Client: The target is the protein component of ribonuclease P from the Parcubacteria group. Its site spans helices, strands and loops, mixing lysines and arginines with hydrophobic residues.

Target sequence: MFKKSERVTKREFTDFFATGKRHHFPLCSIITLPFPKRKVAVVVSKKVVKSAVKRNLIKRRVFAVLHNELSSSNYKGVLLVIVKPAFATLSRKQAAEEFRSIIAQVIKSA

Starting minibinder: LIEKIERVFKNLIRVVKKILESLEDGELSDEMEDAFADAMEVIEEAEKEGGEPGRTQRRIWRRFPRILRRIKREAEEAEAAQ

Predicted complex (target, then binder):
Amino acid sequence: MFKKSERVTKREFTDFFATGKRHHFPLCSIITLPFPKRKVAVVVSKKVVKSAVKRNLIKRRVFAVLHNELSSSNYKGVLLVIVKPAFATLSRKQAAEEFRSIIAQVIKSA
Amino acid sequence: LIEKIERVFKNLIRVVKKILESLEDGELSDEMEDAFADAMEVIEEAEKEGGEPGRTQRRIWRRFPRILRRIKREAEEAEAAQ
Repeated sequence: MFKKSERVTKREFTDFFATGKRHHFPLCSIITLPFPKRKVAVVVSKKVVKSAVKRNLIKRRVFAVLHNELSSSNYKGVLLVIVKPAFATLSRKQAAEEFRSIIAQVIKSA
Repeated sequence: LIEKIERVFKNLIRVVKKILESLEDGELSDEMEDAFADAMEVIEEAEKEGGEPGRTQRRIWRRFPRILRRIKREAEEAEAAQ
């Protein structure tokens, strides 16, 4: 999936969060920033779902969609996803399709 | 963004960066994820409200100190575990 070097650390996240362009949608907020290689993070807070197991499942699903969309577009840059509670109110299929559409949109405008 | 919101946000990030300087780098913890999600919610609300500084200001002042305390607590716990 994403390599360890493509995953954002807590220090990197803090810097990128402060400096990136913000994109807000009903299911998530996204931060983008020009960068020579792709760096990604997915945040799922307890407000989305209490269970840590379920939060990790959501992260895996979101990372999978990200990987497909970023790879097919040859995207380079920072992309941070902050999932919102509304994500958990949709079926698995609906959430994935809505999120894929959001990522396609953000890649075009980034 | 409203100037006061941007100033509070800059202070939040500055404090977080300083706390993180003393820690091993690594993955975001659950508490940091909660804190950044809360911060983004405040930022989005501020961006949408535009010209309502009194309401937005009060929400920022209530929420950002809580966010800072959560991040600081997590850093202290990580340091104690070392």

Consultant: All structures and binding outcomes here are computed predictions, not measurements. Each variant is built on the incumbent, the best design so far, and compared with it.

Client: Is the binder's D30Q, M40L variant predicted to strengthen or weaken binding?

Consultant: Neither; predicted binding stays about the same. In helix 2, Q30 trades a salt bridge with target R55 for hydrogen bonds to R55 and the V44 backbone. L40 keeps most of methionine's packing, missing only target I31. Neither substitution is kept.

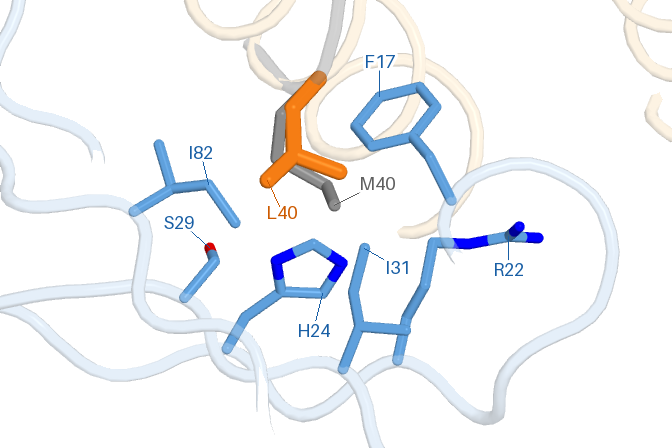
M40L beside target F17, R22, H24, S29, I31 and I82, with the old side chain gray, the new orange and the target blue. In every panel, a dashed line is a polar contact in that particular model; some don't hold up in repeat predictions, and the text doesn't count them.

Client: Is L1R predicted to improve on the incumbent?

Consultant: No, roughly equal. Neither residue at the binder's tip makes steady contact with the target.

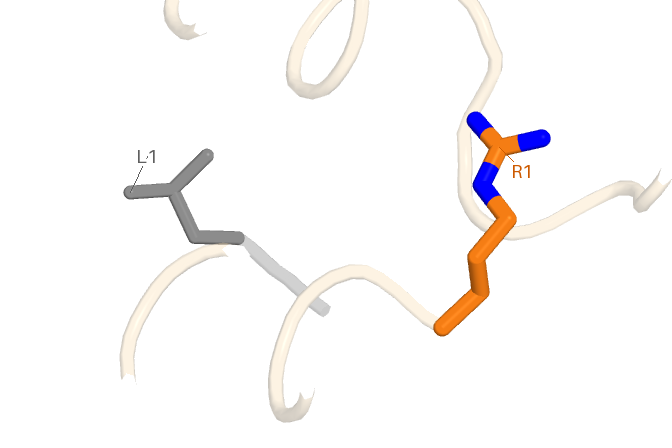
L1R overlaid, with no target residue nearby.

Client: With D25Y and M32W, is binding tightened or loosened?

Consultant: Loosened, by the prediction. Binder loop residue D25 hydrogen-bonds to target T9 and the R11 backbone, whereas tyrosine reaches only R11. W32 rests against target K10 as methionine does. Helix 1 also loses packing, and either substitution could be responsible.

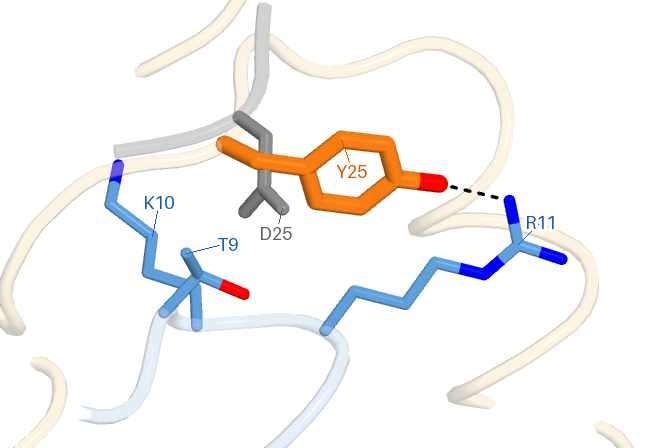
D25Y with target T9, K10 and R11.

Client: Should E21Q, G26E and L28D strengthen or weaken binding?

Consultant: They are predicted to weaken it. Q21 loses a backbone hydrogen bond to target R11, while E26 retains one to target K10. D28 gives up leucine's packing against target K10 and F13, plausibly because a carboxylate suits that nonpolar contact poorly.

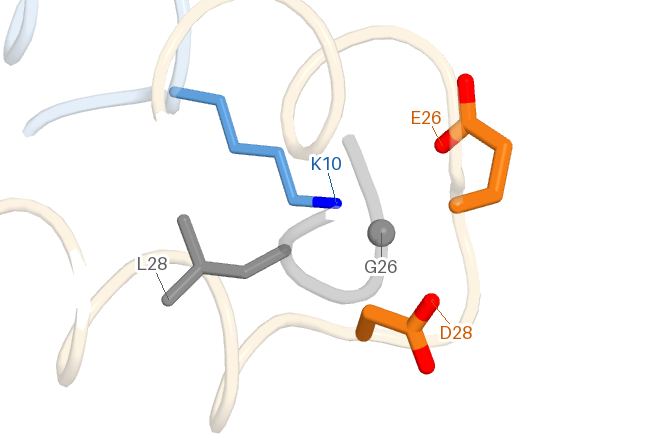
L28D and G26E overlaid, with target K10.

Client: Are I13W, E41Q and E44L an improvement?

Consultant: No, a large predicted step backward. In the incumbent, I13 lies against target T14 and A18, while E41 and E44 pair with target K47 and K84. The variant cannot be placed reliably, so added bulk and lost charge are only possible causes.

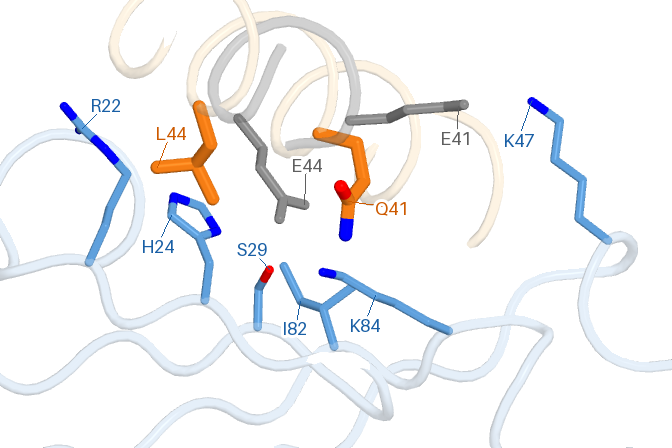
E44L and E41Q laid onto the earlier pose, near target R22, H24, K47 and K84.

Client: Does E31W tighten or loosen binding?

Consultant: Neither, in the model. This helix 2 position loses its salt bridge to target K46 and tryptophan finds no lasting partner, so that bridge looks dispensable. The starting design remains the incumbent.

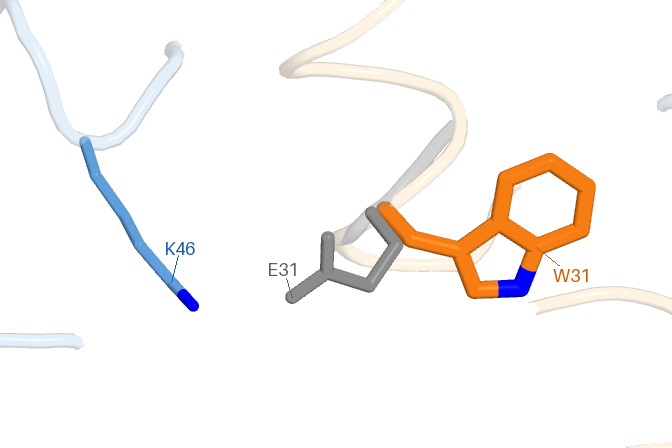
E31W with target K46.

Client: Is L20Y predicted to strengthen or weaken binding?

Consultant: Predicted to strengthen it. This helix 1 tyrosine keeps leucine's contacts with target K10 and R11 and also reaches T14. The broader ring probably outweighs the packing lost at binder V16 and M32. L20Y is carried forward.

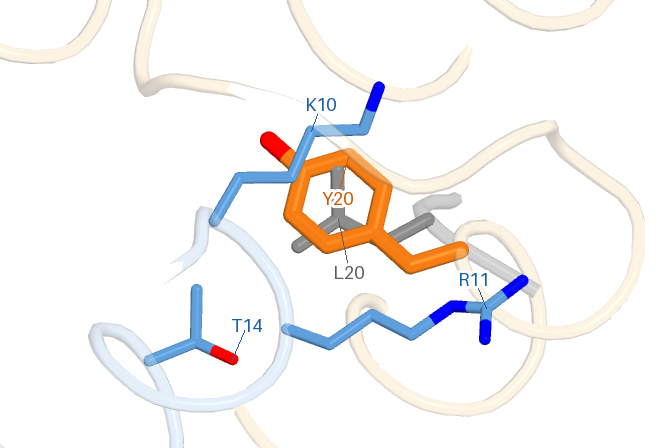
L20Y with target K10, R11 and T14.

Client: Do E6K, G26D and I43V improve on that incumbent?

Consultant: Yes, a predicted improvement, and all three are kept. In the loop, D26 preserves the backbone hydrogen bond with target K10 and adds a salt bridge to it. K6 loses a bridge to target R22, and V43 leaves target F17 but still touches R22. Helix 1 contacts also rearrange, so no single substitution earns the credit.

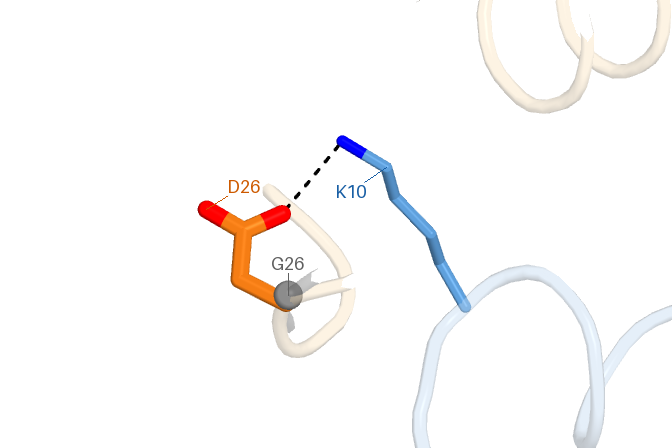
G26D with target K10.

Client: With I19V, M32L and D34R, is binding tightened or loosened?

Consultant: Greatly loosened, by the prediction. V19 still lies against target K10 and R11, but L32 only grazes K10. R34 loses aspartate's hydrogen bond to the target K46 backbone. A positive charge near that lysine is a plausible culprit, though not isolated.

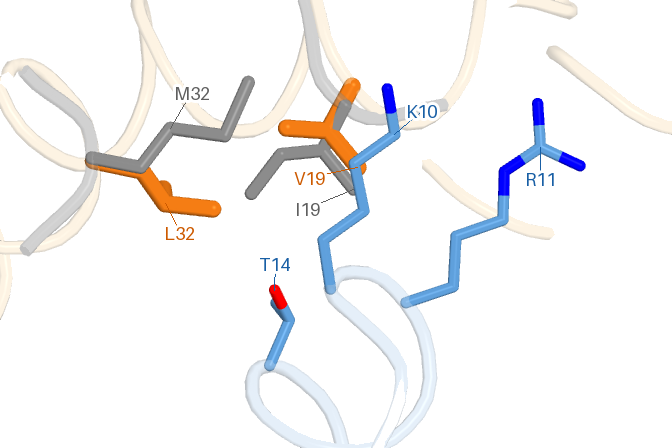
I19V and M32L with target K10, R11 and T14.

Client: Are G54A and P65R expected to strengthen or weaken binding?

Consultant: Expected to strengthen it, and both join the incumbent. In helix 3, A54 makes no steady contact. R65 hydrogen-bonds to the backbone of target A18, which proline hardly reaches, despite sitting near positive target R22. Binder W61 gains packing against target F17 and A18, and binder E79 pairs with target R11, though Y20 loses a hydrogen bond. Replacing glycine and proline may steady the helix.

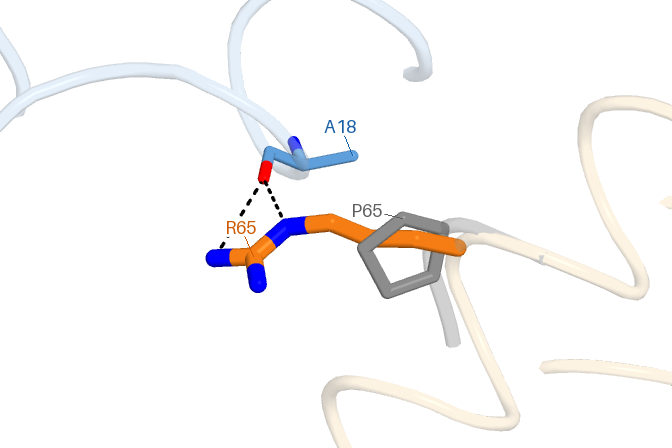
P65R with target A18.

Client: Is the D25K, L28I variant an improvement?

Consultant: No, it is predicted to be far worse. I28 retains packing against target K10 and F13, but K25 loses aspartate's hydrogen bonds to target T9 and R11, and helix 1 sheds contacts. Reversing the charge beside this basic stretch seems the likelier cause.

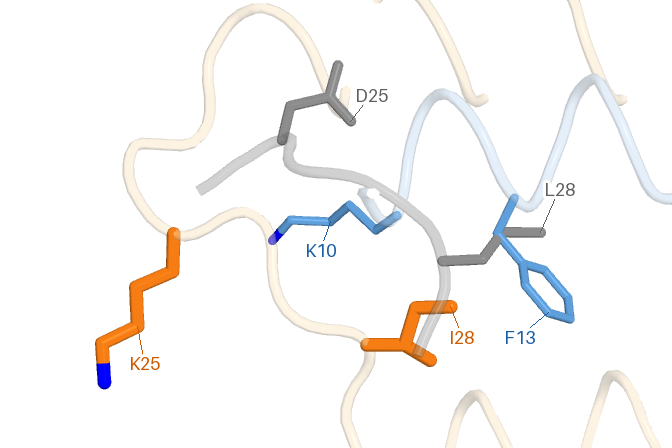
D25K and L28I overlaid, with target K10 and F13.

Client: Does E33Q tighten or loosen binding?

Consultant: It loosens modelled binding sharply. In helix 2, glutamine keeps the contacts with target V43 and V44, but the salt bridge to target K59 becomes a hydrogen bond, and binder I19 loses its packing. With shape nearly unchanged, the negative charge appears to be what matters.

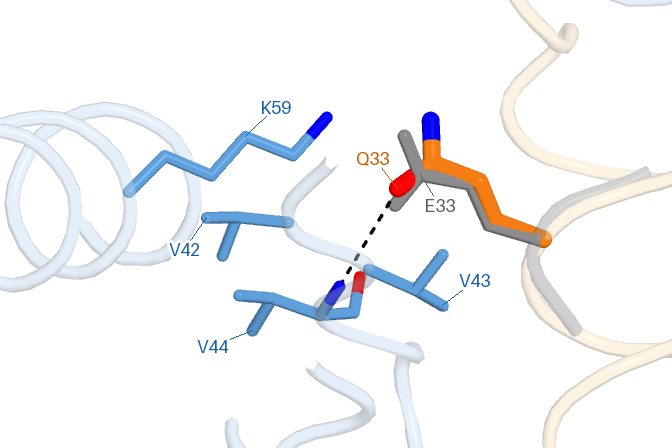
E33Q with target V42, V43, V44 and K59.

Client: Should D25Q, L28D and M40H strengthen or weaken binding?

Consultant: They are predicted to weaken it greatly. Q25 loses the bonds to target T9 and R11, D28 leaves target K10 and F13, and the more polar H40 misses target I31. Any of these could contribute.

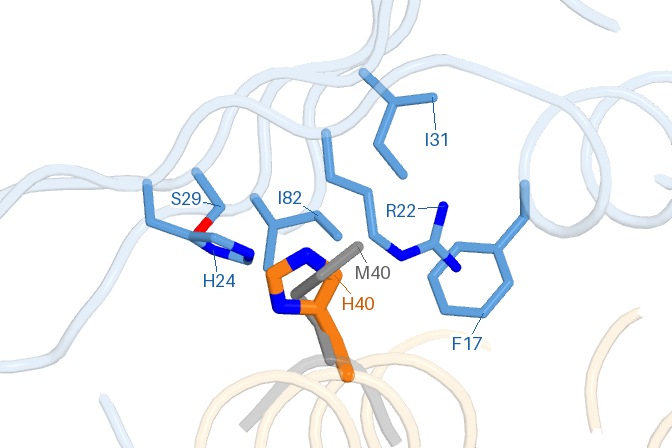
M40H with target F17, R22, H24, S29, I31 and I82.

Client: Do D34N and E44D improve on the incumbent?

Consultant: No, a large predicted setback. N34 keeps the hydrogen bond to the target K46 backbone but loses the salt bridge. D44 retains glutamate's contacts with target H24 and K84, while binder I19 and Y20 lose packing. Neutralizing position 34 is the more visible change, but shortening 44 may also cost something.

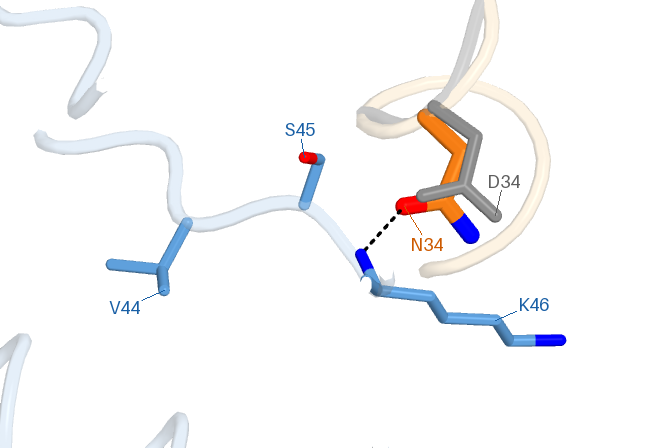
D34N with target V44, S45 and K46.

Client: With D26N, is binding tightened or loosened?

Consultant: Seemingly neither, as computed. Asparagine keeps the backbone bond with target K10 and replaces the salt bridge with a hydrogen bond, so charge looks optional here. The incumbent keeps D26.

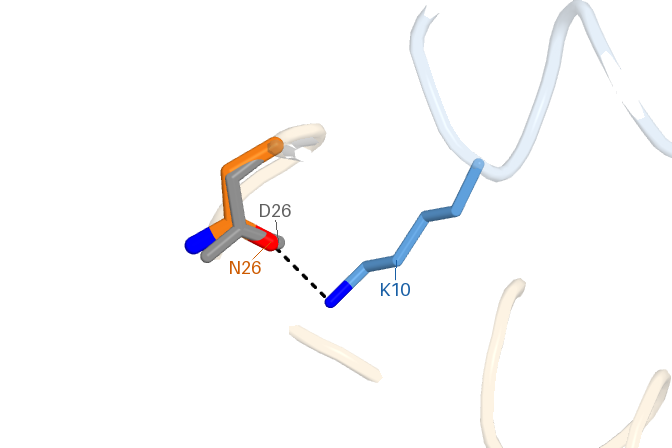
D26N with target K10.

Client: Is M40A predicted to strengthen or weaken binding?

Consultant: Predicted to weaken it severely. Methionine spans target F17, R22, H24, S29, I31 and I82, whereas alanine reaches only F17 and I82. Since leucine is tolerated alongside D30Q, this pocket probably needs hydrophobic bulk more than methionine specifically.

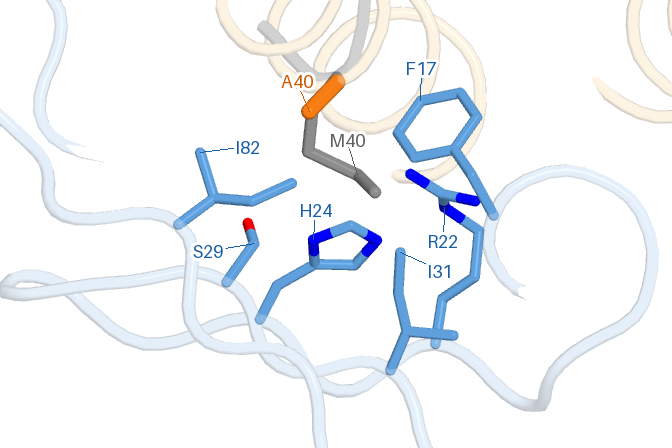
M40A with target F17, R22, H24, S29, I31 and I82.

Client: Is Y20L an improvement?

Consultant: No, a large step backward in the prediction. Leucine keeps the backbone hydrogen bond to target R11, but loses tyrosine's packing against R11 and T14 and its hydrogen bond to target D15. Both ring and hydroxyl may be useful.

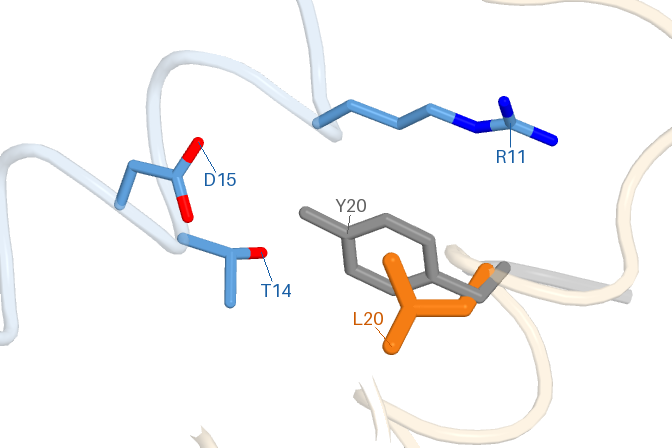
Y20L with target R11, T14 and D15.

Client: Do E24R, D26K and E44L tighten or loosen binding?

Consultant: They loosen predicted binding greatly. R24 and K26 both lose contact with target K10, and the binder shifts. L44 lies against target F17, R22 and H24 but forfeits the K84 salt bridge. Each substitution makes the binder more positive, which probably suits this basic surface poorly.

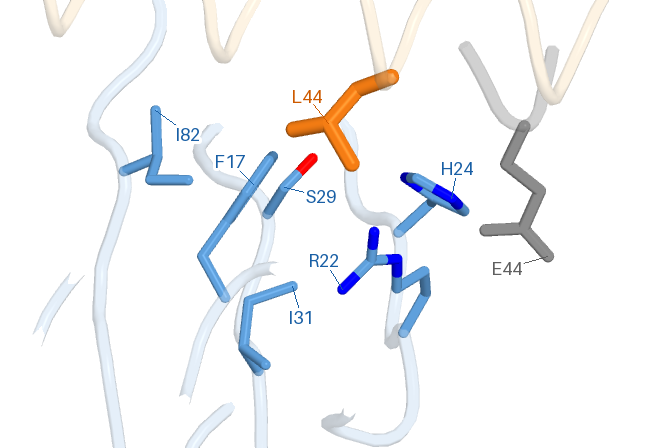
E44L overlaid, with target F17, R22, H24 and their neighbors.

Client: Should D34E strengthen or weaken binding?

Consultant: Neither; predicted binding is about level, so D34 stays. Glutamate touches target S45 and keeps the hydrogen bond to the K46 backbone, without the salt bridge. Taken with the arginine and asparagine variants, this suggests that negative charge here matters more than that particular bridge.

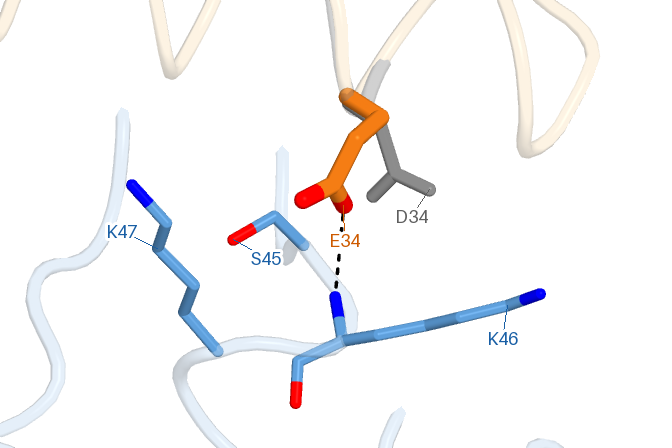
D34E with target S45, K46 and K47.

Client: Which design is best overall?

Consultant: The one carrying E6K, L20Y, G26D, I43V, G54A and P65R. It is predicted to bind far better than the start, with a confidently modelled interface.

Final sequence: LIEKIKRVFKNLIRVVKKIYESLEDDELSDEMEDAFADAMEVVEEAEKEGGEPARTQRRIWRRFRRILRRIKREAEEAEAAQ

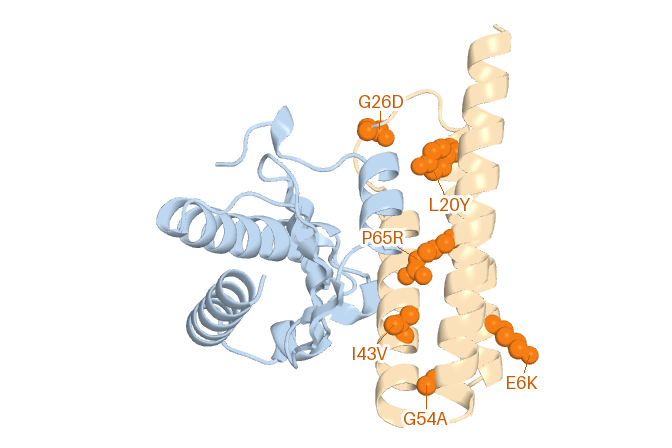
The final complex, with the target pale blue, the binder pale orange and substituted side chains as orange spheres.

Client: What does this target want from a binder?

Consultant: The predictions favor acidic residues around a hydrophobic center. Single substitutions support glutamate at binder 33 facing target K59, a bulky hydrophobic residue at 40 in the pocket by target F17, and tyrosine at 20 against target R11 and T14.

Combined substitutions suggest, less firmly, aspartate at binder 25, a hydrophobic residue at 28, acids at 34 and 44, and helix-friendly residues at 54 and 65. The charges at 26 and 31 look negotiable. The predictions disfavor shrinking 20 or 40, neutralizing 33, and replacing acids with bases in the binder's loop or helix 2 where they face the target's lysines and arginines.